Designing a minibinder for a DUF1572 protein

A tyrosine flanked by histidines sits on a helix of the target, a DUF1572 domain-containing protein from Bacillales, with several arginines nearby. Every structure and outcome here is computed, and nothing has been measured.

Target sequence: MNQLEKEYLSIVTQQFRHFKERAEKAFKQLSEEELHWKPSEESNNIAIIIKHISGNMHSRWVDFLTADGEKPYRNRDSEFVDDMEPQEQLMKIWEDGWKLLFHTLENFQPEDLHKTVTLRQQPLSVLQAIQTEVAHISYHLGQILYIGKQLKDKDWMILSIPKNGSEAYNESVSKKSNE

Starting binder: GESIEEALTRKFLEALENAPEDEKIRVVNQFAIAMALARAEQGDDDDDDFAGMTAREIQDNMALVMDEDFDFDDDN

Predicted complex (target, then binder):
Amino acid sequence: MNQLEKEYLSIVTQQFRHFKERAEKAFKQLSEEELHWKPSEESNNIAIIIKHISGNMHSRWVDFLTADGEKPYRNRDSEFVDDMEPQEQLMKIWEDGWKLLFHTLENFQPEDLHKTVTLRQQPLSVLQAIQTEVAHISYHLGQILYIGKQLKDKDWMILSIPKNGSEAYNESVSKKSNE
Amino acid sequence: GESIEEALTRKFLEALENAPEDEKIRVVNQFAIAMALARAEQGDDDDDDFAGMTAREIQDNMALVMDEDFDFDDDN
């Protein structure tokens, strides 16, 4: 009887829904320009993080039980280039990744949690793969929330500082907050 | 033991079973943190999930989400 595995799947699915909702509350409060704002020239912005999360999800969860978690067709480098995608396109990219993840979780049988899959040809259990995704998404959600709060705290500063100057200032503040 | 992965899975599920209902999310989150830290320590540059990240960066960013009321102000 796989009662504990069923309970885990319910709990972790709720956690993923909560993560998605928290990020979306931030997105609703941000303009299209703010989704593309970078804390510094070398930093990722929210648009990049959206593409990276979705790219990760598609790599891990397509054909999850039968194919390696690093798909050969993944263009990871393109995830980290901000192509100034419109907000509507970014939200579709975001939703497509989550649809895949939730569809995969909903189709798991409890006993699947103990099966072995591979990531870059290294073995891990299905449960471990799910937990790695929890960690990955929560890490990047933290980045999204932090950038979003920084932008809202600087609304008056954006109006009083030239756009190029505010990017330099924002980088300094962001690094200080990540102690 | 058998497999390190299998042992970790069993140990986690036992912790989840024994946790009070209102603590089970925390157990899930703590295991995720432990997995992230272990993978970052093992791989220098191969794991695109955590490549190049320090233990401090992983803990700090995940803690913003998991243990704090660090929300983007909204009317929940």

That tyrosine is Y139. The binder has three helices, with an acidic loop between the second and third. Mutations are always in the binder, and each variant is compared with the parent sequence, the best design so far.

1. What does E6D do in the first helix, where E6 has no lasting contact with the target? The variant scores above the start and becomes the parent sequence. D6 hydrogen-bonds to target Q128, as binder T9 now does, so the shorter side chain probably suits that amide.

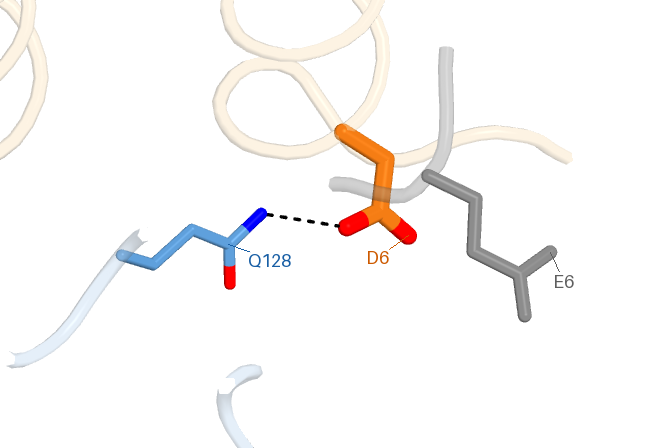
E6D beside target Q128, with the old side chain gray, the new one orange and the target blue. Only one of the repeated predictions is pictured each time, with dashes for its possible hydrogen bonds; some don't hold up in repeat predictions, and the text doesn't count them.

2. What follows from L16F and F50Y, when L16 lies against target L4 and Y8, and F50 against Y139? The modelled interaction gets stronger, and both mutations are kept. F16 adds target E7 and I11 to its neighbours, while Y50 stays on Y139. The ring at 16 plausibly covers more nonpolar surface, though neither mutation is tested alone.

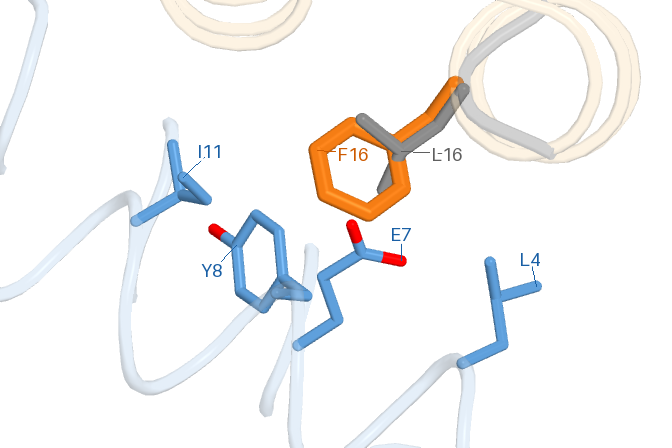
L16F with target L4, E7, Y8 and I11.

3. How do D44L, M62I, D69I and D73M fare together? M62 rests on target A135, S138 and Y139, and the aspartates have no stable partners. This variant scores above the parent sequence and replaces it. The binder repositions: I69 meets target H18 and F19, I62 keeps A135 and makes a backbone hydrogen bond to S138, L44 grazes Q122, and M73 stays free. New hydrophobic packing may help, but the credit belongs to the group.

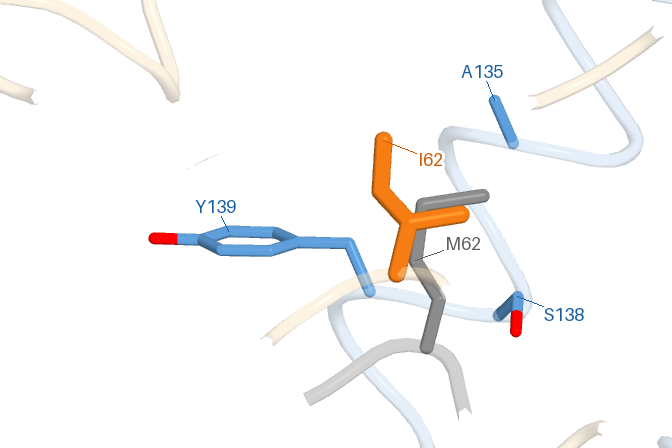
M62I with target A135, S138 and Y139.

4. What about D49E? Loop residue D49 hydrogen-bonds to target H52, H136 and H140, pairs with R76 and contacts Y139. The modelled interaction weakens, so the parent sequence stays. E49 keeps the histidines and R76 but leaves Y139, and neighbouring aspartates lose contacts. The extra carbon probably disturbs the loop's fit.

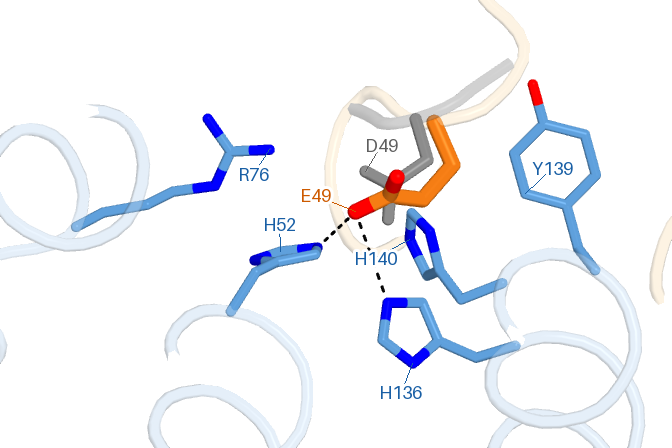
D49E with target H52, R76, H136, Y139 and H140.

5. Where do I25V, D48N, I69N and F72L lead? I25 touches target I11 and Q15, D48 pairs with R120, I69 lies on H18 and F19, and F72 brushes H18 and K25. The variant scores about level and is not kept. Positions 25, 48 and 69 loosen or lose their hold, while L72 settles against target A26, Q29, G148 and K149. Gains and losses may cancel.

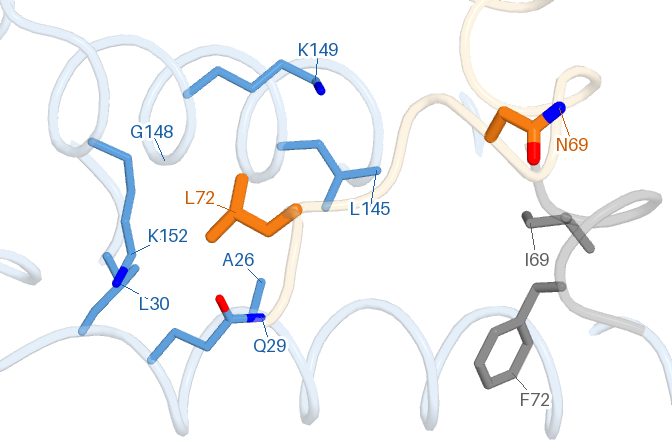
F72L and I69N with target residues including A26, Q29, G148 and K149.

6. What happens when K24R accompanies D49E? K24 forms a salt bridge with target E7, and D49 sits among the histidines. The pair scores below the parent sequence and is dropped. R24 preserves the bridge, while E49 lacks the hydrogen bond to target H136. Since D49E also loses ground alone, it is the likelier cause.

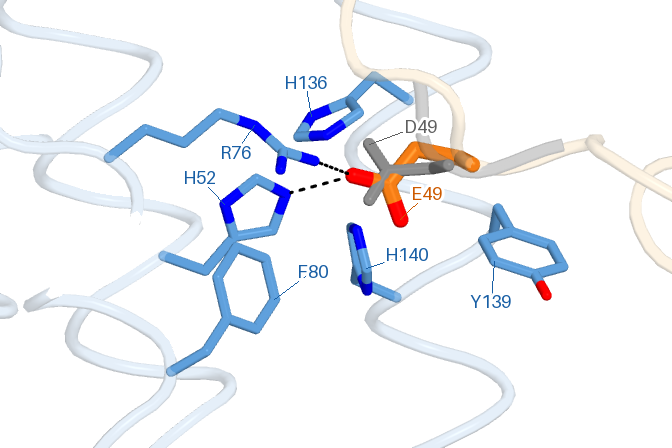
D49E with target H52, R76, H136, Y139 and H140.

7. And K24S, at the lysine paired with target E7? The modelled interaction gets weaker, and the lysine stays. S24 touches target I11 but makes no salt bridge, which suggests that a long, positive side chain is useful here.

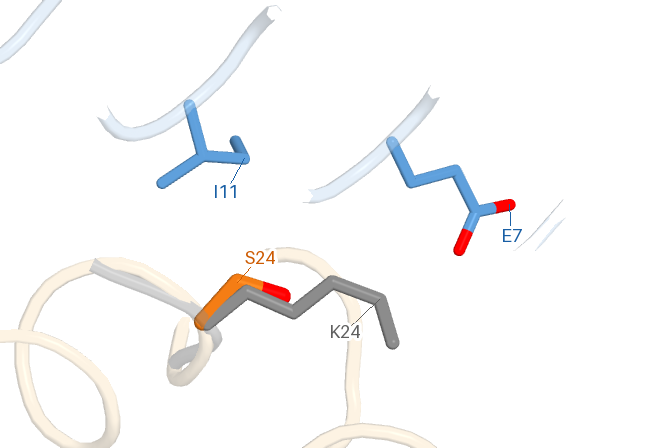
K24S with target E7 and I11.

8. What does D47W do? D47 forms salt bridges with target R60, R74, R76 and R120, and hydrogen bonds with H52 and N56. The variant scores far below the parent sequence and is discarded. The binder moves, and W47 lies against target A135, H136 and Y139. A bulky neutral ring presumably cannot replace a carboxylate amid so much positive charge.

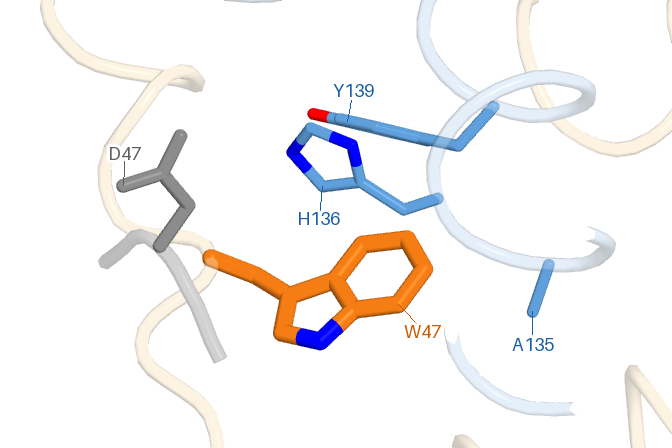
D47W with target A135, H136 and Y139.

9. How do F31Y and D46L compare? F31 leans on target Q131, while D46 touches L119 and T132 and bonds through the backbone to R60 and R120. The modelled interaction becomes much weaker, and neither is kept. Y31 only skims Q131, L46 loses its partners, and binder D47 lets go of target H52 and N56. A disturbed loop is plausible, though F31Y may contribute.

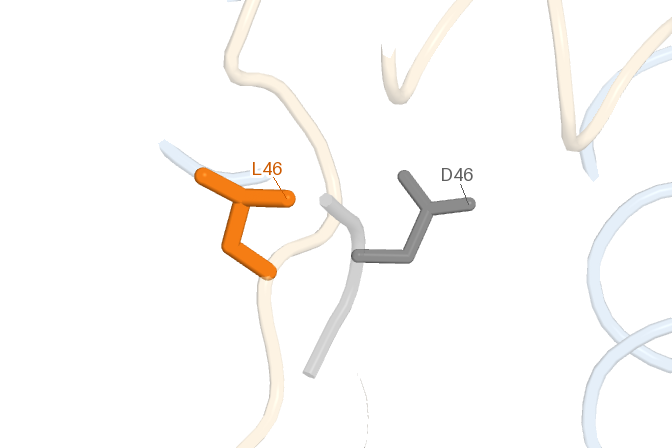
D46L, with no target residue near enough to draw.

10. What comes of V28Y, D45E, D48W and M53Y? V28 touches target Y8 and M53 touches Y139; D45 holds R120 by a backbone hydrogen bond, and D48 by a salt bridge. This set scores well below the parent sequence and is abandoned. In a rearranged complex, Y28 reaches target I11, V12, Q15 and V134, W48 meets H136 and Y139, and E45 and Y53 make only glancing contact. The added bulk may displace the binder, but no single mutation can be blamed.

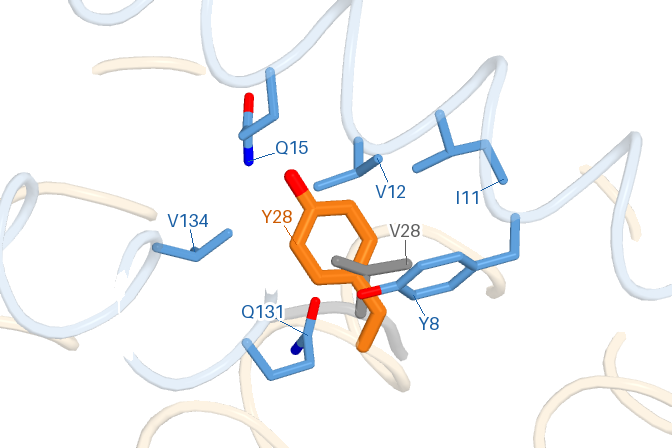
V28Y with target Y8, I11, V12, Q15, Q131 and V134.

11. What about D6N, L44E, I62V and V65A? D6 bonds to target Q128, L44 grazes Q122, I62 meets A135 and S138, and V65 lies against S138, L141 and L145. The modelled interaction hardly changes, and the parent sequence stands. N6 and V62 keep the same partners, E44 has none, and A65 loses L145 but gains a backbone bond to R22. The preserved contacts probably explain the tolerance.

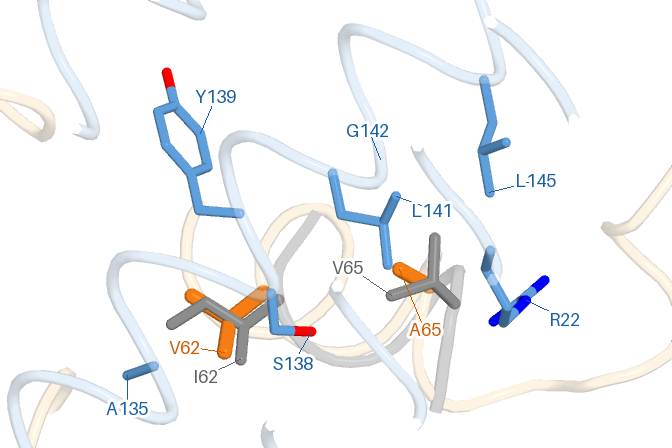
V65A and I62V with target R22, A135, S138, L141 and L145.

12. How does K24R fare with F72E, when K24 pairs with target E7 and F72 brushes H18 and K25? The variant scores on a par with the parent sequence and is not adopted. R24 keeps the bridge and adds target I11, while E72 has no lasting partner. Either positive residue seems to serve at 24.

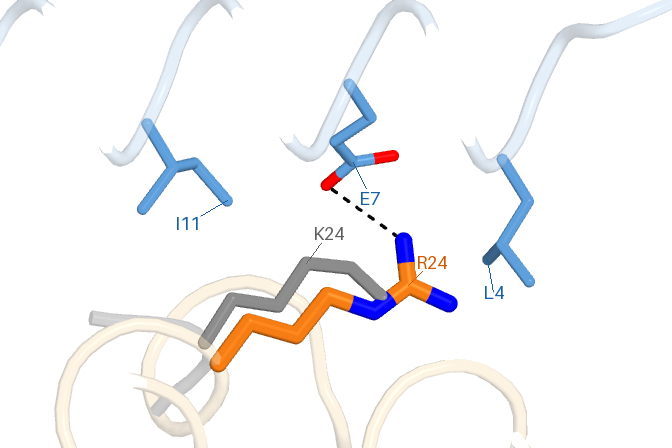
K24R with target L4, E7 and I11.

13. What does N29L do to a position that hydrogen-bonds to target Q15? It scores below the parent sequence, so the asparagine remains. L29 still touches Q15 but cannot hydrogen-bond through its side chain, the likely cost.

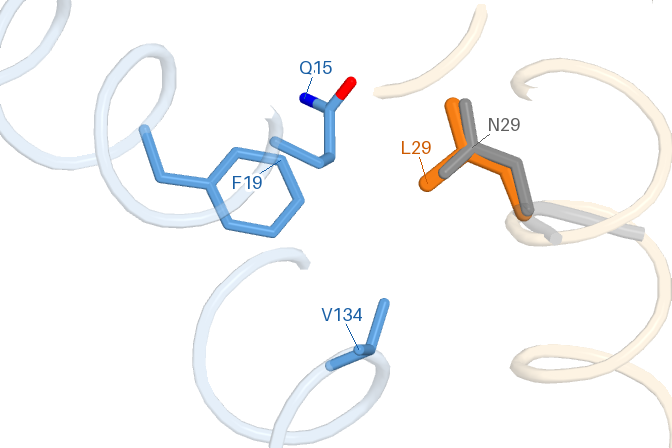
N29L with target Q15, F19 and V134.

14. And V28I, where the valine rests on target Y8? The modelled interaction is about as strong as before, and the valine stays. I28 also reaches target I11 and V12, but the added contact brings no clear benefit.

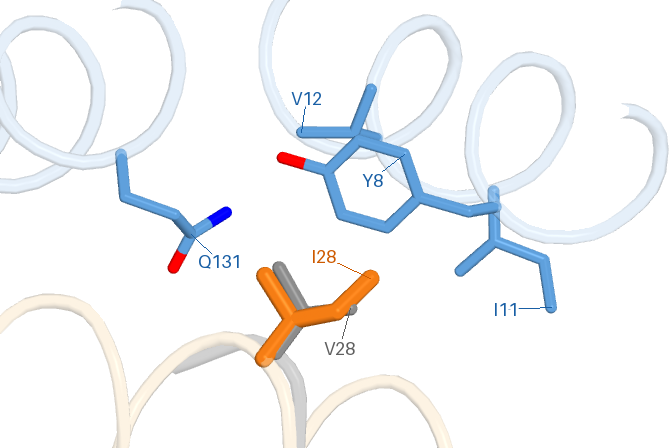
V28I with target Y8, I11, V12 and Q131.

15. What happens with D46L and F72E? D46 lies by target R60, L119, R120 and T132, and F72 at the edge of H18 and K25. The modelled interaction weakens, and both are dropped. E72 gains a salt bridge to target R22, but L46 merely brushes R120, and binder D49 loses R76 and H136. With F72E tolerated in variant 12, suspicion falls on D46L.

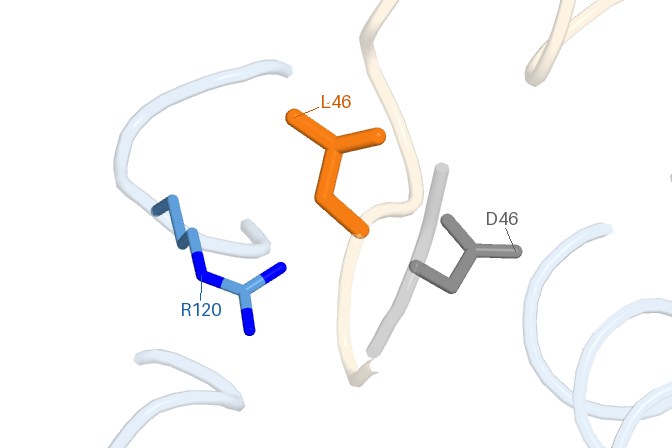
D46L with target R120.

16. Where do D6T, F16I, D47N and F72E lead? D6 bonds to target Q128, F16 covers L4, E7, Y8 and I11, D47 engages the arginines, and F72 brushes H18 and K25. The variant scores below the parent sequence and is set aside. T6 loses its hydrogen bond, I16 keeps only L4 and I11, and E72 pairs with R22. N47 hydrogen-bonds to N56 and R60 but forms no salt bridges. Any of these losses could matter.

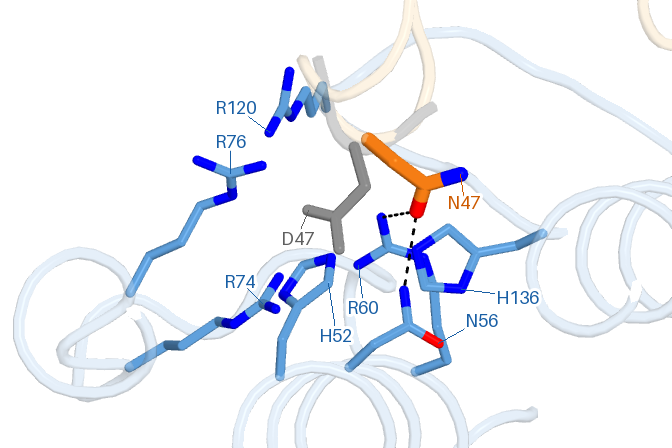
D47N with target H52, N56, R60, R74, R76, R120 and H136.

17. What do K24S, F31E, D49F and N61M do together? K24 pairs with target E7, F31 touches Q131, D49 bonds to the histidines, and N61 touches Y139. The modelled interaction gets far weaker, and the set is rejected. The binder sits differently and loses its hydrogen bonds to target Q128. S24 meets I11, E31 skims Q131, M61 adds G142, and F49 lies against A135, H136 and Y139 without the aspartate's bonds. Lost polar pairing at 24 and 49 probably contributes.

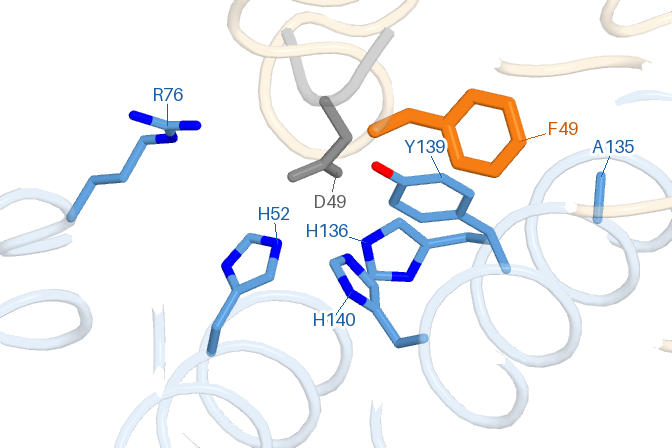
D49F with target H52, R76, A135, H136, Y139 and H140.

The best design is variant 3, carrying E6D, L16F, D44L, F50Y, M62I, D69I and D73M. It scores far above the start, and its interface is predicted with confidence.

Final binder: GESIEDALTRKFLEAFENAPEDEKIRVVNQFAIAMALARAEQGLDDDDDYAGMTAREIQDNIALVMDEIFDFMDDN

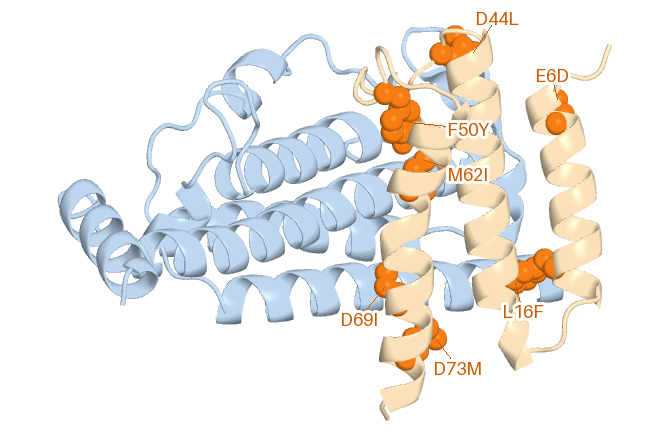
The final complex, with the target pale blue, the binder pale orange and the changed side chains as orange spheres.

The predictions favor short acidic side chains in the binder's loop: D47 facing target R60, R74, R76 and R120, and D49 among H52, H136 and H140. They also favor keeping D46, although it is changed only alongside other positions.

On the binder's helices, they favor a positive residue at 24 for target E7, a hydrogen-bonding N29 for Q15, and aspartate or perhaps asparagine at 6 for Q128. The best model also sets F16 against target L4, Y8 and I11, Y50 against Y139, I62 against A135, and I69 against H18 and F19, though these arrive in groups. Valine or isoleucine serves at 28, and 44 and 72 appear permissive.

The predictions argue against bulky hydrophobic residues at 46, 47 and 49, against lengthening D49, and against trading a salt bridge or hydrogen bond for packing alone.